Side-chain substitutions in a minibinder against a Flavobacterium ABC transporter ATP-binding protein

The target was an ABC transporter ATP-binding protein from Flavobacterium, possibly a single domain of it, with this sequence: MVKTVIFDMDGVLVDTEPVHYDVSLLQFKDLDITVPDEMYHTFTGNSNKMIYQKIKDNFQLVHEVEELIEAKNKLFIEAFDKKEDLYLMPGVKELIIDLYNNGIQLIVASSSEMAIINKVFERFGLNPYFTHKVSGEDFPESKPNPAIFLKAASYSKAPINECIVIEDSTNGITAAKAAGIFCIAYKGESGTGQDQSKADMVITDFRDLNFEKIKNINA

The starting design was a 67-residue minibinder: MSGLRVDPRYFTPEERDMLAFYLRAMRRLARKARGADPRDRRIYLEWYESSRRAALRILRRARRRSR

The two are predicted to dock like this:
């Protein structure tokens, strides 16, 4: 019986890609560079370190990669605070409340900085339902390395075979499966171009899940 | 790892937690590598080594404080 659900944040709880894109354009303007759309699309699924190393090398920037990431994160927080038309994914808060009310432990594991995770959770009132937040900032390697999900599972009161991960990305699904965790892929309406074939289950609508369906998954 | 010992008082609470985590991650990744198809075994061993390096960094930092 499933006792713990580990949620990814970006693309699962909230669609933050529009904010990331807008911030990237602002940063590229500040750097006086033009990143072609085809290059930008290669960034999907890669770590910020790899992305900004590629940008630094391609445009021969003098900035350190860490400096570029920090500047993007600052711009992201400012843009997120100002964006009024940002919402949780349809049905996900109802699922979270249903799972919580039935004694399921909830954990978030996100590649995002803890400061960003905290902003999202405060804005959407998620803090009461989750026992732990795990940020990718604490790990030297990002997804598909399973470390973030192994760390998230280490906070579970139940063994790892009673955990599930909900993810949307190729790299995230790979990480969950490498951790040995049952993985539900969420495929939102926007279509992400992600390869979700390694997931144990794919959903397109969080309203199709509830406590009864989750508890009976053979994790 | 077992040959590098540091008095627990020289770890921060966060370092103790992460060290314990990396040691568990190494054991799990080693099991995944042993059970994996030969084509996939290399990536599990790479992730094992990544965890080992992270654990060693924590141990070395704590050892410097003990001097």

The target site combined helices and loops. Its helical residues were Asp138, Pro146, Ala147, Leu150, Lys151, Ser154, Tyr155, Ala178 and Ala179, and the loops supplied Phe139, Pro140, Glu141, Pro144 and Asn145. The surface thus mixed nonpolar side chains with charged and polar ones.

All structures and outcomes here came from computation, and none from measurements of binding. Each candidate carried one substitution in the binder and was compared with the incumbent, the best design up to that point. The first incumbent was the starting design, which could not be placed on the target with confidence.

Candidate 1. The substitution p.Arg53Lys, in the binder's second helix, was predicted to be harmless, with no real gain either. It exchanged one long, positively charged side chain for another. The binder lacked a reliable pose with either residue, so there were no contacts to compare. The starting design remained the incumbent.

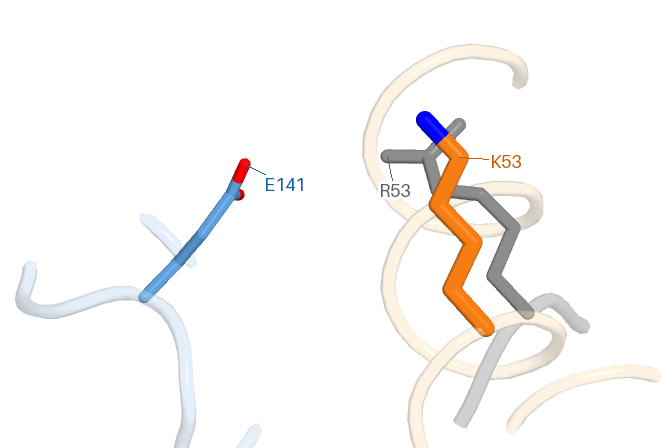
The p.Arg53Lys substitution is shown with target Glu141, with the old side chain in gray, the new one in orange and the target's residues in blue. Throughout, dashed lines are the polar contacts of just the one model drawn; some don't hold up in repeat predictions, and the text doesn't count them.

Candidate 2. In the first helix, p.Leu29Phe was expected to enhance affinity. Where the leucine design had no dependable placement, the new phenylalanine rested against target Pro146 and Leu150. An aromatic ring offers a broader, more rigid surface than leucine, and proline and leucine are both good nonpolar partners for it. That added surface probably helped settle the binder on the site. This candidate became the incumbent, and Phe29 was carried forward.

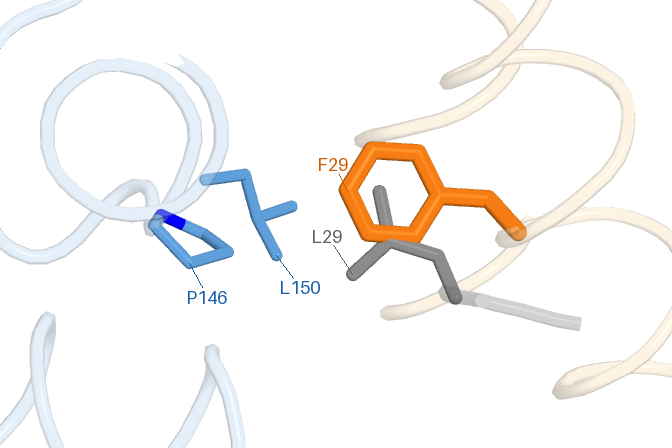
The p.Leu29Phe substitution is shown with target Pro146 and Leu150.

Candidate 3. Lengthening an acidic side chain in the first helix with p.Asp17Glu was predicted to be harmful. In the incumbent, binder Asp17 formed a salt bridge with target Lys151 and a hydrogen bond with target Tyr155. With glutamate, the model no longer gave a trustworthy pose. The charge was unchanged, so the extra methylene group may have been hard to accommodate in this particular design, although the contacts could not establish that. Asp17 was retained.

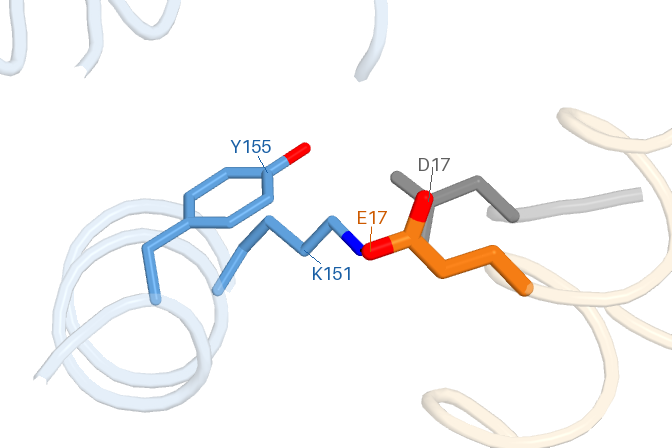
The p.Asp17Glu substitution is shown with target Lys151 and Tyr155.

Candidate 4. The second-helix substitution p.Trp47Tyr was expected to reduce affinity. Binder Trp47 had lain against target Asn145, Pro146 and Ala178. Tyrosine still reached Pro146 and Ala178 but lost Asn145, and elsewhere the hydrogen bond from binder Tyr22 to the backbone of target Asp138 disappeared. The smaller ring probably covered this patch less fully than tryptophan's fused rings, and the binder may have shifted as a result. The incumbent kept its tryptophan.

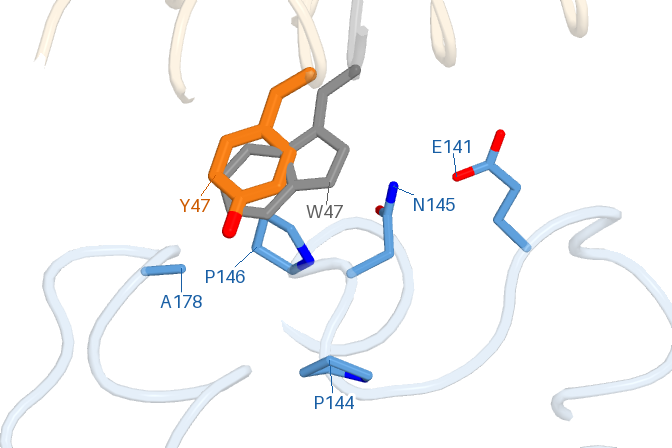
The p.Trp47Tyr substitution is shown with target Glu141, Pro144, Asn145, Pro146 and Ala178.

Candidate 5. With p.Asp17Met, the predicted effect was very harmful. The aspartate's links to target Lys151 and Tyr155 gave way to a model in which the binder's position was uncertain. Methionine is uncharged and a poor hydrogen-bond acceptor, so it can neither pair with a lysine's charge nor serve a tyrosine hydroxyl well. The missing carboxylate was the likely cause, and the substitution was dropped.

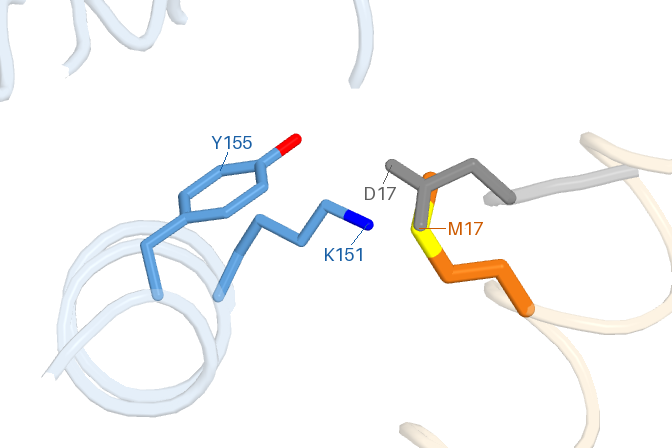
The p.Asp17Met substitution is shown with target Lys151 and Tyr155.

Candidate 6. Reversing the charge with p.Asp17Lys was expected to reduce affinity sharply. Again no reliable pose emerged. A lysine here would remove the partner of target Lys151 and Tyr155 and could bring a positive charge up against Lys151. Because neutral methionine had also fared very badly, however, loss of the acid could account for the result without any repulsion. The incumbent was unchanged.

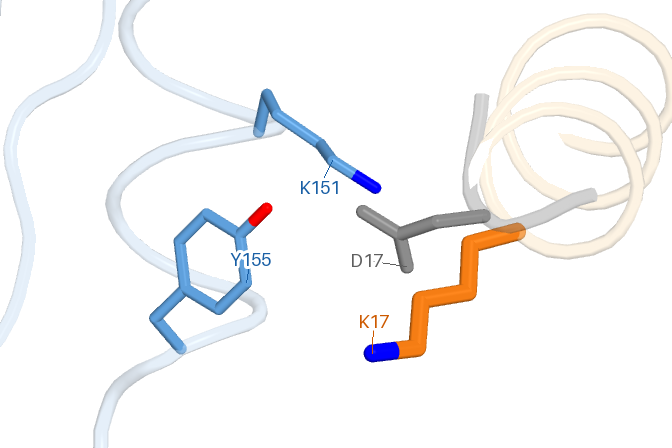
The p.Asp17Lys substitution is shown with target Lys151 and Tyr155.

Candidate 7. The first-helix substitution p.Phe21Ala was predicted to be strongly harmful. Binder Phe21 had nestled against target Ala147, Leu150 and Lys151, whereas the alanine variant could not be positioned with confidence. Residues spaced in this way share one face of a helix, and even lysine offers a nonpolar stem for a ring to lie on. Cutting the ring back to a methyl group presumably left that face uncovered. Phe21 stayed.

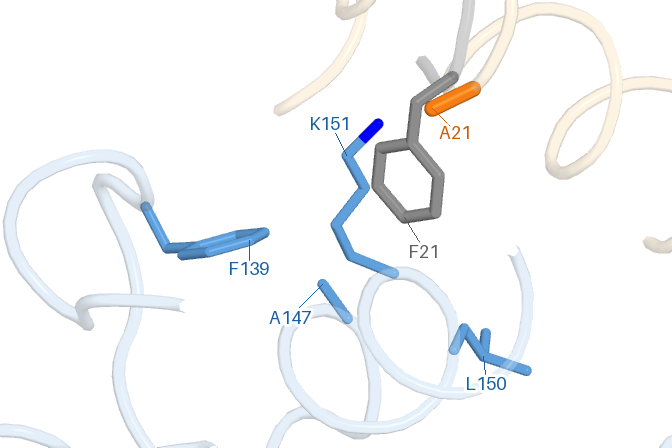
The p.Phe21Ala variant is laid onto the earlier design's pose, with target Phe139, Ala147, Leu150 and Lys151.

Candidate 8. At the neighboring position, p.Tyr22Trp was expected to enhance affinity greatly. The tyrosine had made a hydrogen bond to the backbone of target Asp138. Tryptophan gave up that bond and instead packed against target Phe139, Pro140 and Ala147, spanning a loop and a helix. An exposed hydrogen bond often contributes little because water competes for it, so burying a broad nonpolar surface was plausibly the better trade. This candidate, carrying Trp22 and Phe29, became the incumbent.

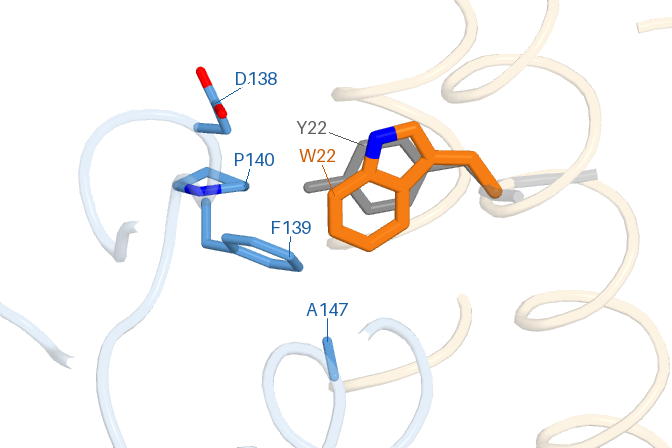
The p.Tyr22Trp substitution is shown with target Asp138, Phe139, Pro140 and Ala147.

Candidate 9. A large reduction in affinity was predicted for p.Phe29Lys. The ring that had covered target Pro146 and Leu150 was replaced by a flexible, charged chain, and confidence in the pose was lost. Neither target side chain can compensate a buried charge. Together with the earlier leucine result, this suggested that the position favored a broad nonpolar group. Phe29 was kept.

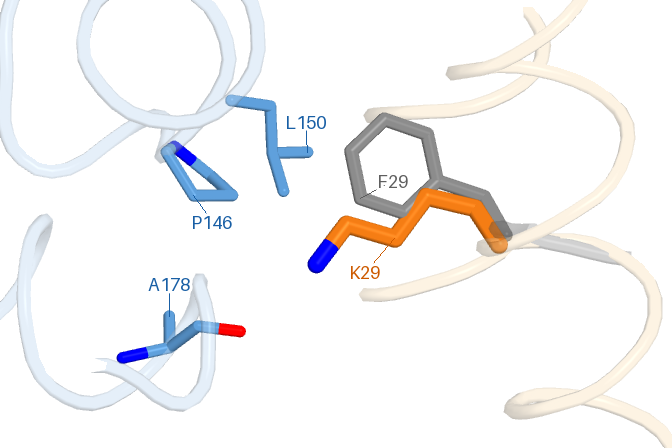
The p.Phe29Lys variant is laid onto the earlier design's pose, with target Pro146, Leu150 and Ala178.

Candidate 10. Adding a hydroxyl group through p.Phe21Tyr was predicted to be very harmful. In the current incumbent, binder Phe21 touched target Phe139 as well as Ala147, Leu150 and Lys151, but the tyrosine variant had no convincing placement. The hydroxyl may have lacked room or a hydrogen-bonding partner among these residues. Since alanine had also done badly, the position seemed to need a close fit in both size and polarity. The incumbent stood.

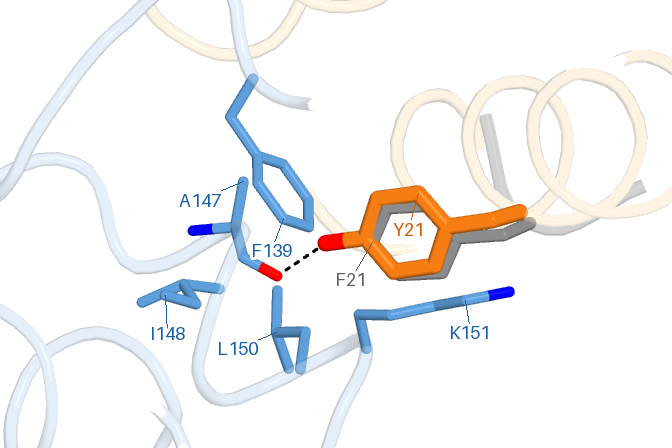
The p.Phe21Tyr substitution is shown with target Phe139, Ala147, Ile148, Leu150 and Lys151.

Candidate 11. The substitution p.Arg28Phe, in the first helix, was predicted to be helpful. Arginine had leaned on target Leu150 and donated a hydrogen bond to the backbone of target Ala179. Phenylalanine kept the Leu150 contact and packed against Ala179 in place of the hydrogen bond. A rigid, uncharged ring probably suited these nonpolar side chains better than a flexible, charged chain did. Phe28 joined Trp22 and Phe29 in the new incumbent.

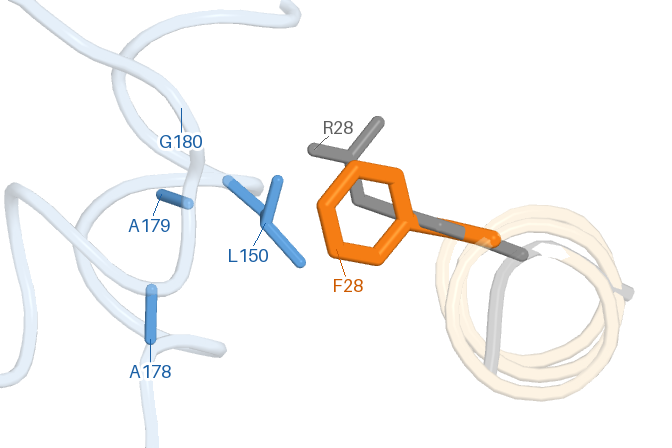
The p.Arg28Phe substitution is shown with target Leu150, Ala178, Ala179 and Gly180.

Candidate 12. Affinity was expected to fall steeply with p.Trp22Val. Tryptophan had covered target Phe139, Pro140 and Ala147, while valine made no consistent contact with the target. Binder Met18 also lost its contact with target Lys151, and binder Phe21 lost target Phe139. Binder Arg24 no longer sat near the like charge of Lys151, but any relief from that did not offset the losses. Nonpolar character alone was apparently insufficient at position 22, where the side chain also needed reach and breadth. Trp22 was retained.

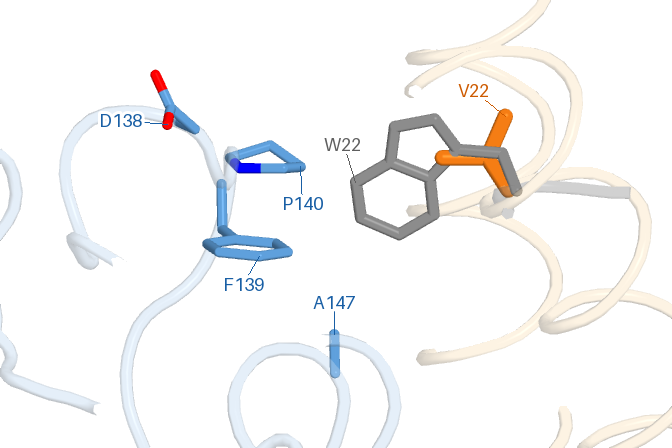
The p.Trp22Val substitution is shown with target Asp138, Phe139, Pro140 and Ala147.

Candidate 13. Tried again on the current incumbent, p.Asp17Glu was predicted to be harmless, leaving the design about level. Glutamate preserved both the salt bridge to target Lys151 and the hydrogen bond to target Tyr155. Binder Met18 lost contact with target Phe139, and binder Arg24 was no longer close to Lys151. The same substitution had been unfavorable in candidate 3, before Trp22 and Phe28 were present, so their added packing may have let the interface tolerate a longer acid. A substitution's effect can depend on the design that receives it. With no gain, Asp17 stayed.

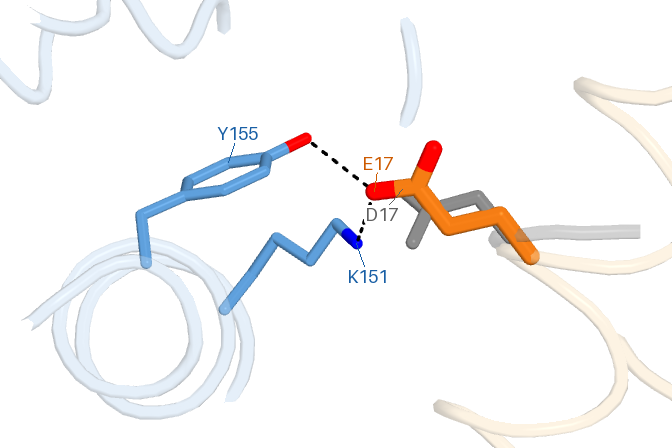
The p.Asp17Glu substitution is shown with target Lys151 and Tyr155.

Candidate 14. Little change in affinity was expected from p.Met18Phe, in the first helix. Methionine had contacted target Phe139 and Lys151, and phenylalanine kept these while also reaching target Asp138. Meanwhile, binder Phe21 lost its contact with Phe139, and binder Arg24 ceased to lie near Lys151. The larger ring may simply have redistributed the packing between neighboring binder residues. The incumbent kept Met18.

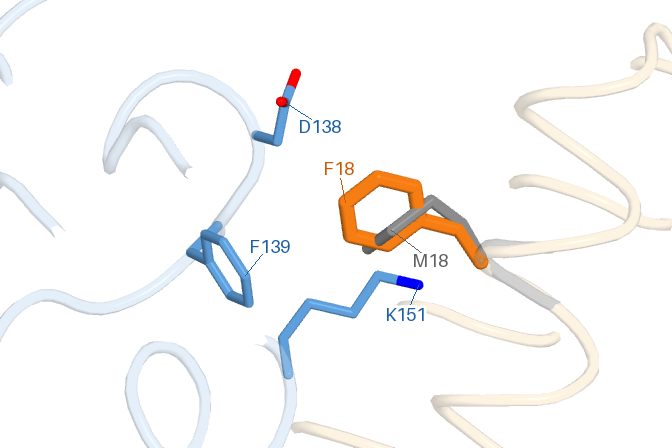
The p.Met18Phe substitution is shown with target Asp138, Phe139 and Lys151.

Candidate 15. The first-helix substitution p.Glu14Asn was predicted to be neutral. Glutamate had made no lasting contact with the target, whereas asparagine formed a hydrogen bond with target Asp138. A bond at the rim of an interface may do little more than replace bonds to water, which could explain why the new contact brought no clear benefit. It was not carried forward.

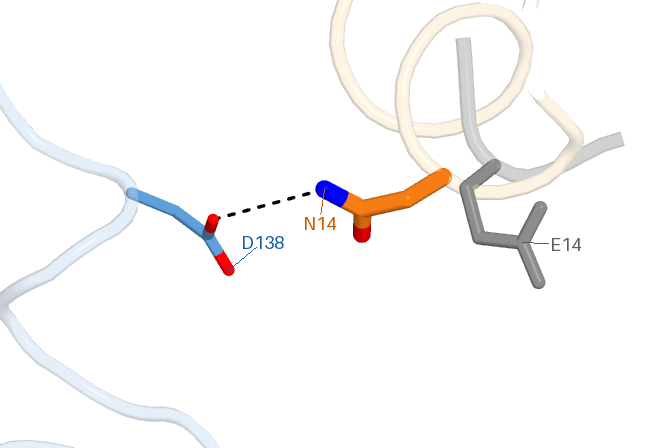
The p.Glu14Asn substitution is shown with target Asp138.

The best design overall was candidate 11, which carried p.Tyr22Trp, p.Arg28Phe and p.Leu29Phe. It had a confidently modelled interface and was predicted to bind far better than the starting design. Its sequence was: MSGLRVDPRYFTPEERDMLAFWLRAMRFFARKARGADPRDRRIYLEWYESSRRAALRILRRARRRSR

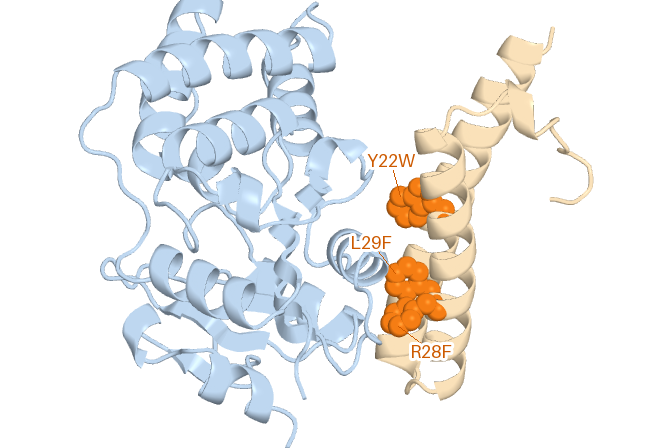
The whole final complex is shown with the target in pale blue, the binder in pale orange and the side chains that differ from the start as orange spheres.

Against this target, the predictions favored a broad aromatic surface on the binder's first helix. Position 21 called for phenylalanine against target Phe139, Ala147, Leu150 and Lys151, and position 22 for tryptophan across Phe139, Pro140 and Ala147. Phenylalanines at 28 and 29 shared target Leu150, with the former also covering Ala179 and the latter Pro146. From the second helix, tryptophan was preferred to tyrosine at position 47, where it met target Pro144, Asn145, Pro146 and Ala178.

The predictions also favored an acid at position 17, facing target Lys151 and Tyr155. Aspartate was the safer choice, as glutamate was tolerated only in the later design. Position 18 accepted methionine or phenylalanine, and the substitutions at 14 and 53 made little difference. Binder Ser50 formed a hydrogen bond with target Glu141, and binder Arg24 remained near the like charge of Lys151, but neither was varied, so their importance was unknown.

The changes to avoid, by these predictions, were removing the acid at 17, shrinking the rings at 21, 22 or 47, adding a hydroxyl at 21, and placing a lysine at 29. Where the target offered nonpolar surface, a well-fitted aromatic ring was favored, even at the cost of a hydrogen bond to the target's backbone.